Side-chain replacements in a minibinder against a Flavobacteriales DUF86 protein

The target, a DUF86 domain-containing protein or possibly one domain of it: MKNNTKIFLLHILESIEKLEEITATTSKNQFLENWIIQDAILKNFIVIGEAVANIDEEIKQKYSSVNWRGAKSMRNFIVHEYFSVDLNFVWETILETIPSFKKDLSTIIKDFD

The starting 94-residue minibinder: SEEEREREEAYEALLFWLALMFGGSVLKEISRDDFEEFEERWLRYKAAKHGLDPDGDFYADFDDYDFDDEDWKELKELFKQFLKEKRERRKRRQ

Folding the sequences together gives this model.
Amino acid sequence: MKNNTKIFLLHILESIEKLEEITATTSKNQFLENWIIQDAILKNFIVIGEAVANIDEEIKQKYSSVNWRGAKSMRNFIVHEYFSVDLNFVWETILETIPSFKKDLSTIIKDFD
Amino acid sequence: SEEEREREEAYEALLFWLALMFGGSVLKEISRDDFEEFEERWLRYKAAKHGLDPDGDFYADFDDYDFDDEDWKELKELFKQFLKEKRERRKRRQ
């Protein structure tokens, strides 16, 4: 149980780092025009949300200030509506929410150590 | 209160889904009053599907893990029609 949660937290952090790398090396216009970049970003949101779904509820309650619901909702929408997602909003979500999410996850991972 | 926090979280989740479907600018187009009008339509759909009283407080009963493909389709179609109606009302006032 606890070992599985740490594995999923590390998966989330890895995908966050991939999202950050993409936004650091790619402009919004490149993202909007390049299907390869679009798929890379959306896939990482799916990975994040899937990993969140596997984290123990006790951990989510202990760290209830983390937006677990937002990550789950993002994946659930993308899986069902992949071709209908608003790409402008996806880009803004990365810029506005990923840095704080990364900080929160890093804190949780340190508590496991 | 815990109940008020859960209602606000459900409201924020619903807004997030609508922004994913229609873009973040749609959140600037609708007021809180407009959203509450839409939310009543959404709750009526969910209540009818589950045989529930639409006047009840059902936000805790409708986790997005329980949404099937019909729920996502209906959320999109209900809001699309709602936006069309709001835009038509604005045109008539001009």

The site was a mostly helical target surface, with hydrophobic Met74, Phe77 and Phe89 alongside polar Lys72, Ser73, Asn76, His80 and Glu81. The binder's first helix laid Phe16, Ala19, Leu20 and Met21 on the hydrophobic part and Trp17 on Ser73. A binder loop carrying Asp64 and Tyr65, followed by helix 4 with Asp69, Trp72 and Lys76, covered the polar part.

All structures and effects on binding here came from a prediction model, so they are plausible estimates, not measurements. Each trial was compared with the template, meaning the best design up to that point.

In trial 1, Trp17His was predicted to diminish binding. The binder's tryptophan had rested against target Ser73, while the histidine variant could not be placed reliably. A smaller, more polar ring may have covered that surface less well. The starting design remained the template.

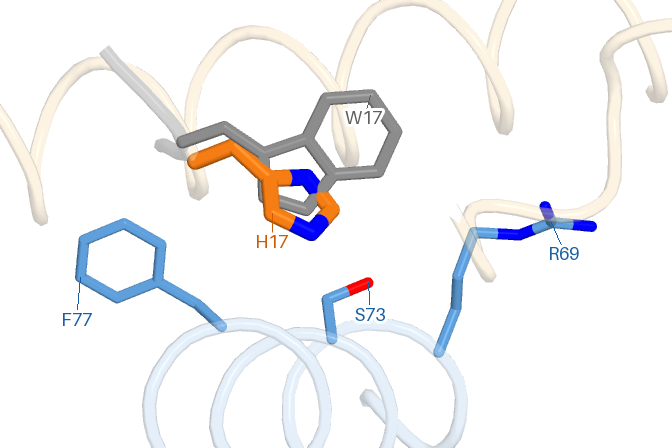
Trp17His near target Arg69, Ser73 and Phe77, with the old side chain gray, the new one orange and target residues blue. Dashes in these pictures mark polar contacts in a single prediction; the text counts only contacts that most of the models share.

Trial 2, Ala19Gly, was predicted to boost binding. The alanine in helix 1 had pressed against target Phe89, whereas glycine only grazed Phe89 and Asp86. Removing the methyl group might have eased a tight fit, but the contacts did not explain the gain. Gly19 entered the template.

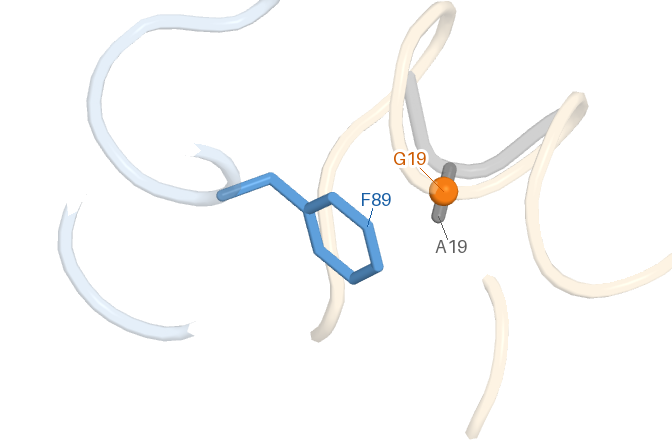
Ala19Gly beside target Phe89.

Trial 3 combined Asp68Pro+Asp69Asn and was predicted to diminish binding sharply. Binder Asp68, in the loop, had only brushed target His80, but Asp69 in helix 4 had hydrogen-bonded to it. The variant had no dependable bound position. Proline's restricted backbone or the loss of negative charge could have been responsible, and neither replacement was kept.

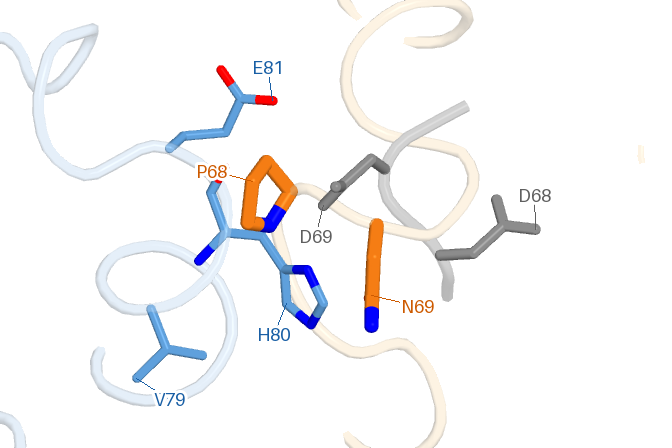
Asp68Pro+Asp69Asn, overlaid on the template's pose, near target Val79, His80 and Glu81.

For Gly24Ala+Phe67Ile, trial 4, the prediction was greatly diminished binding. Binder Gly24 in helix 2 had made only glancing contact with target Phe89, as had the loop's Phe67 with target His80. No trustworthy complex emerged, and such faint contacts could not show which replacement was at fault. Both were dropped.

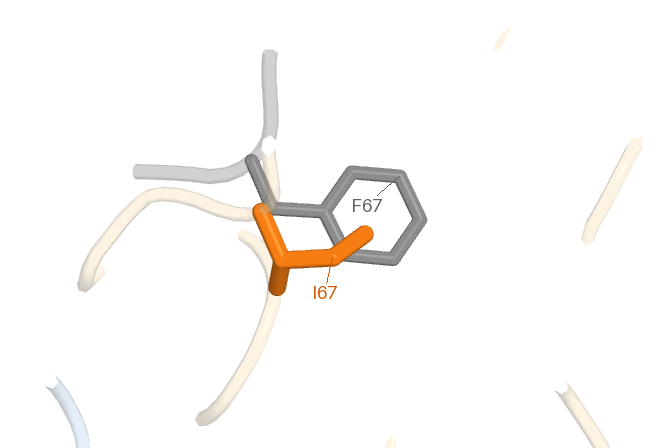
Phe67Ile, overlaid on the template's pose, with no target residue close enough to draw.

Trial 5, Trp17Ile+Val26Leu, was predicted to boost binding. Isoleucine kept the contact with target Ser73 but gave up a hydrogen bond that tryptophan made to it in this template, and binder Phe16 gained contact with target Gly70. Position 26 in helix 2 had no consistent target contact as valine or leucine. A compact hydrophobic residue at 17 plausibly fitted better, though an effect of Leu26 on the binder's fold could not be excluded. Both were carried forward.

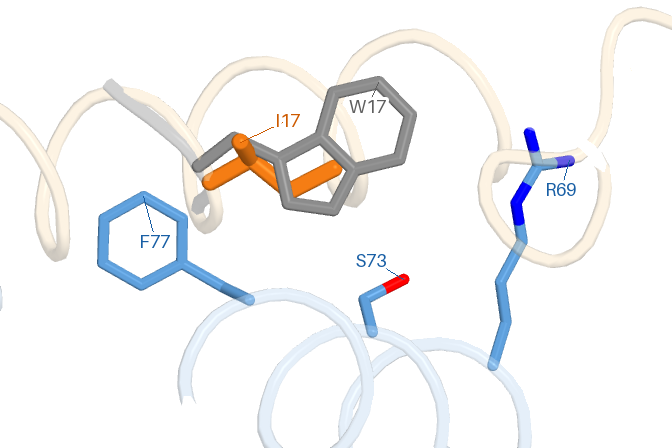
Trp17Ile near target Arg69, Ser73 and Phe77.

Gly24Glu, in trial 6, was predicted to diminish binding. Glutamate reached target Phe89, which glycine had hardly met, but binder Asp64 lost a hydrogen bond to target Asn76. A carboxylate was probably a poor partner for an aromatic face, especially with target Glu92 and Glu96 nearby. The template kept Gly24.

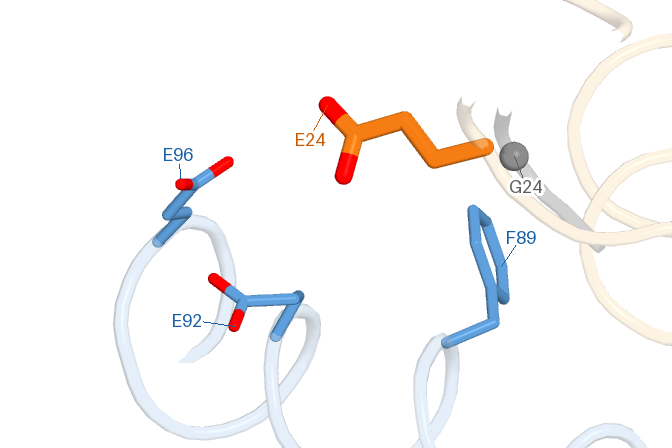
Gly24Glu with target Phe89, Glu92 and Glu96.

In trial 7, predicted binding was severely diminished by Leu20Val. The leucine in helix 1 had nestled among target Met74, Phe77 and Phe89, with a backbone-to-backbone hydrogen bond to Asp86. The valine variant found no convincing placement. Valine is shorter and branches next to the backbone, so it probably could not fill the same space. Leu20 stayed.

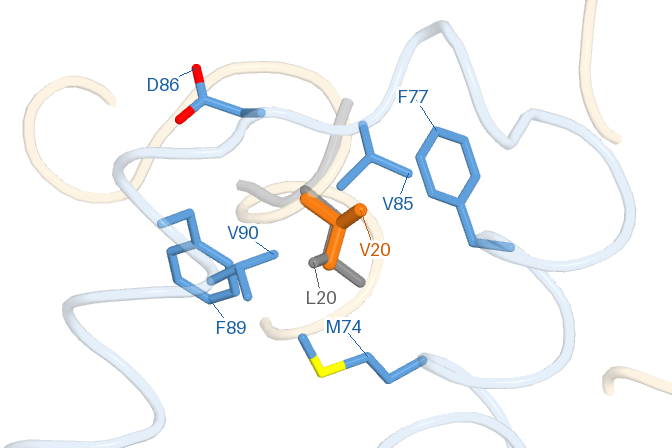
Leu20Val among target Met74, Phe77, Val85, Asp86, Phe89 and Val90.

Trial 8, Ile17Asn, was predicted to diminish binding. Asparagine only skimmed target Ser73, where isoleucine had sat firmly, and binder Phe16 lost target Gly70. The binder loop rearranged, trading Asp64's side-chain hydrogen bond to target Asn76 for backbone ones, while Tyr65 reached target Ala53. Together with the histidine result, this suggested that position 17 needed nonpolar bulk despite facing a serine. Ile17 was retained.

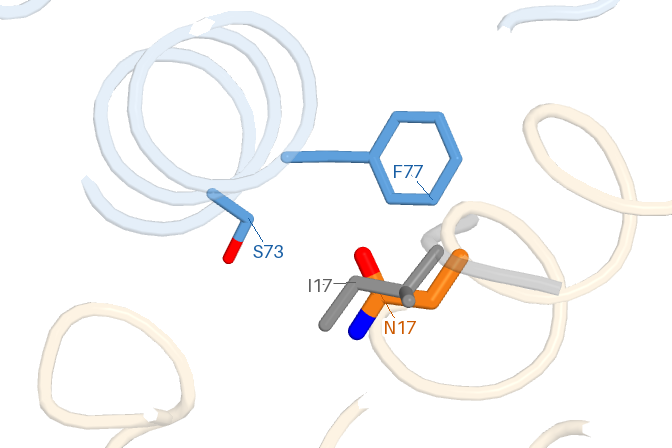
Ile17Asn beside target Ser73 and Phe77.

Asp64Gly, trial 9, was predicted to leave binding about the same. The loop aspartate had hydrogen-bonded to target Ser73 and Asn76, while glycine scarcely reached Asn76. Binder Tyr65 also lost target Lys72, and binder Lys76 lost its salt bridge to target Glu81. New contacts may have compensated: binder Asp63 made a backbone hydrogen bond to target Asn76, and binder Arg5 met target Ser64. The template was unchanged.

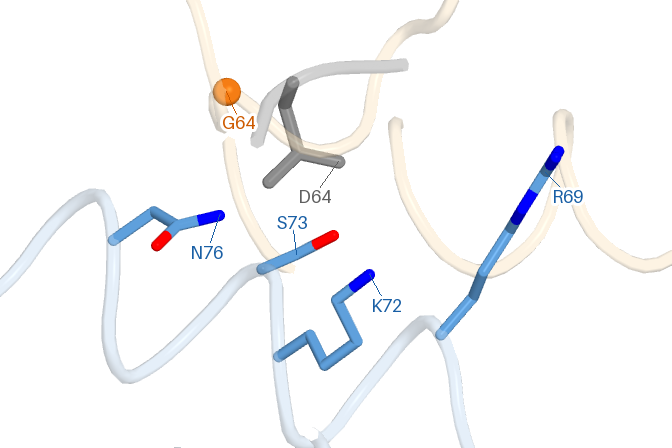
Asp64Gly near target Arg69, Lys72, Ser73 and Asn76.

Trial 10, Trp72Tyr, was predicted to boost binding greatly. The tryptophan in helix 4 had lain against target Asn76, Phe77 and His80. Tyrosine stayed against Phe77 and His80, reached Glu81, and hydrogen-bonded to Asn76 and the Phe77 backbone. A slimmer ring with a hydroxyl apparently suited this partly polar patch. Elsewhere, binder Ile17 gained target Phe77, binder Asp64 formed a salt bridge with target Arg69, and binder Phe67 made a backbone hydrogen bond to target Asn76. These gains evidently outweighed losses such as binder Asp63's salt bridge to target Lys72. Tyr72 joined the template.

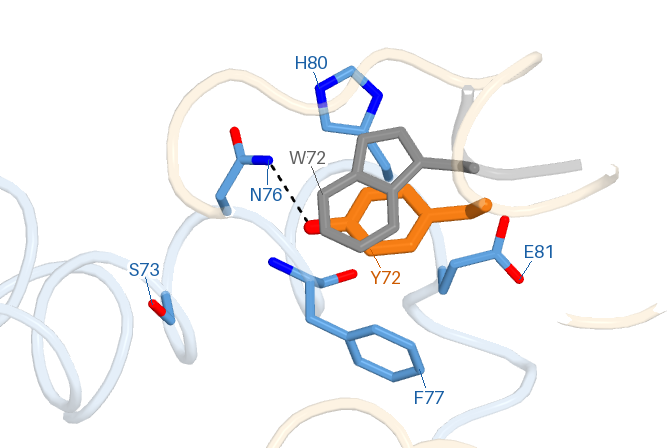
Trp72Tyr with target Ser73, Asn76, Phe77, His80 and Glu81.

With Lys28Arg in trial 11, predicted binding was essentially unchanged. Neither side chain at this helix 2 position held a lasting contact with the target, and the positive charge was preserved, so little effect was to be expected. Lys28 remained.

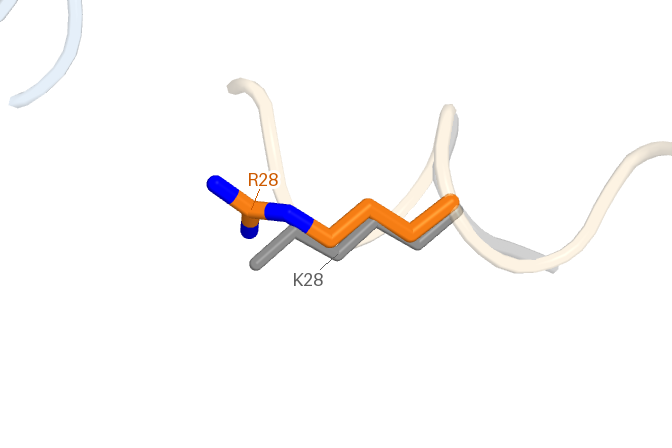
Lys28Arg, with no target residue close enough to draw.

Phe67Pro, trial 12, was predicted to diminish binding. The binder loop had made backbone hydrogen bonds from this position to target Asn76 and His80, and proline kept neither. Proline lacks an amide hydrogen and restricts the backbone, which probably reshaped the loop. Binder Asp64 lost target Arg69 and Ser73, and binder Tyr65 lost target Lys72. New contacts, including a salt bridge from binder Asp66 to target Arg69, did not make up the difference, so Phe67 was kept.

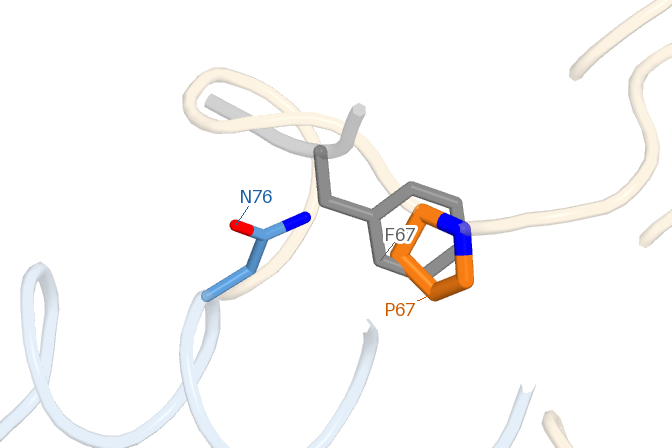
Phe67Pro beside target Asn76.

Trial 13 introduced Leu20Met, which was predicted to diminish binding. Methionine preserved the contacts with target Met74, Phe77 and Phe89 and the backbone bond to Asp86, but missed Val85, which leucine reached in this template. Binder Phe16 lost target Thr93, Ile17 lost target Phe77, and Lys76 lost target Glu81. Since valine had also fallen short, the pocket seemed to need leucine's shape as well as its hydrophobicity. The replacement was discarded.

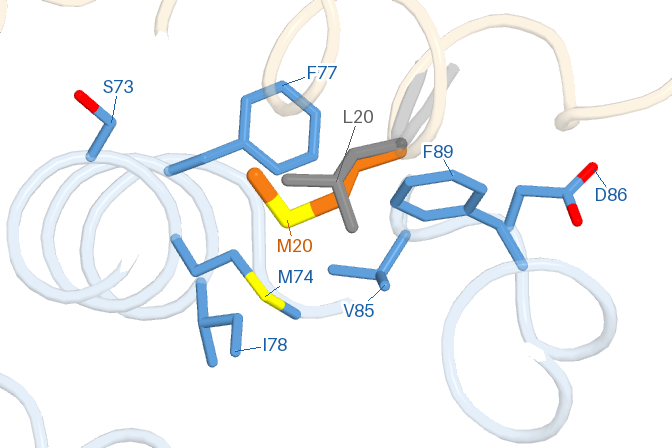
Leu20Met among target Met74, Phe77, Val85, Asp86 and Phe89.

A steep drop in binding was predicted for trial 14, Asp68Glu+Tyr72Arg. Binder position 68 went from brushing target His80 to having no stable contact. Arginine stayed against target His80 and formed a salt bridge with Glu81, but gave up tyrosine's hydrogen bonds and its contact with Phe77. Binder Ile17 also lost target Ser73. Losing the aromatic ring was the likelier cause, although neither replacement was tested alone. Neither was adopted.

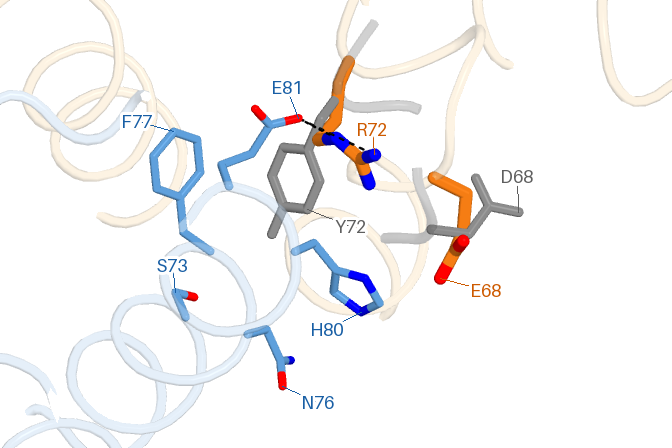
Asp68Glu+Tyr72Arg near target Asn76, Phe77, His80 and Glu81.

In trial 15, Ala13Val was predicted to make little difference to binding. Both residues, in helix 1, leaned on target Arg69, and binder Glu9 gained a contact with the same arginine. That long, flexible side chain could presumably accommodate either small neighbor. The template kept Ala13.

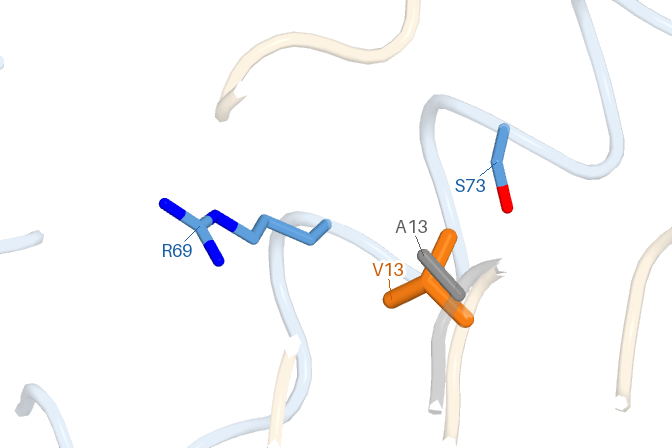
Ala13Val near target Arg69 and Ser73.

Trial 16, Phe16His+Leu20Gly, was predicted to diminish binding drastically. Binder Phe16 had covered target Met74, Phe89 and Thr93, next to Leu20 in its pocket. With one made polar and the other stripped of its side chain, the binder had no reliable position on the target. The other Leu20 trials suggested that glycine alone could have done this, leaving the histidine's share unknown. Both were rejected.

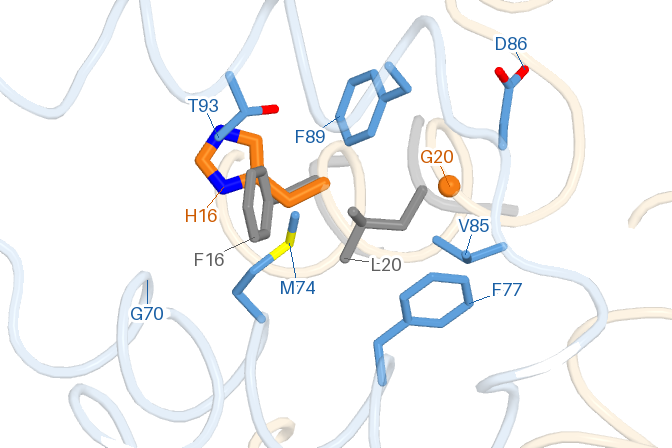
Phe16His+Leu20Gly with target Met74, Phe77, Val85, Phe89 and Thr93.

The best design overall came from trial 10 and carried Trp17Ile+Ala19Gly+Val26Leu+Trp72Tyr. It had a confidently modelled interface and was predicted to bind far better than the starting design.

Its sequence: SEEEREREEAYEALLFILGLMFGGSLLKEISRDDFEEFEERWLRYKAAKHGLDPDGDFYADFDDYDFDDEDYKELKELFKQFLKEKRERRKRRQ

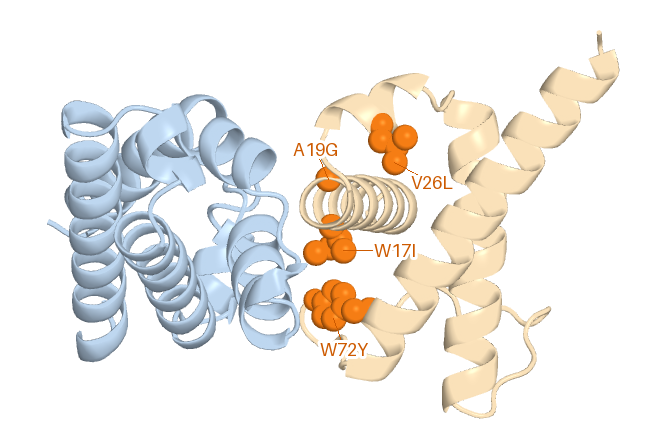
The whole final complex, with the target pale blue, the binder pale orange and side chains that differ from the start as orange spheres.

For this target, the predictions favored a closely fitted hydrophobic face on helix 1. Binder Leu20 sat among target Met74, Phe77, Val85 and Phe89, flanked by Phe16 and Met21, and neither valine nor methionine matched it. Position 17 did best with isoleucine, introduced together with Leu26, and worse with histidine or asparagine. Near target Phe89, glycine was preferred to alanine at binder position 19 and to glutamate at 24.

On the polar side, the predictions favored tyrosine at binder position 72, combining aromatic contact with hydrogen bonds to target Asn76 and the Phe77 backbone. They also favored a loop whose backbone at position 67 could bond to target Asn76 and His80. Binder Asp69 and Lys76 paired with target His80 and Glu81, though neither was tested alone, and positions 13, 28 and 64 tolerated the replacements tried. The changes to avoid, as modelled, were reshaping Leu20, making position 17 polar, putting proline at 67 and, probably, trading Tyr72 for a salt bridge.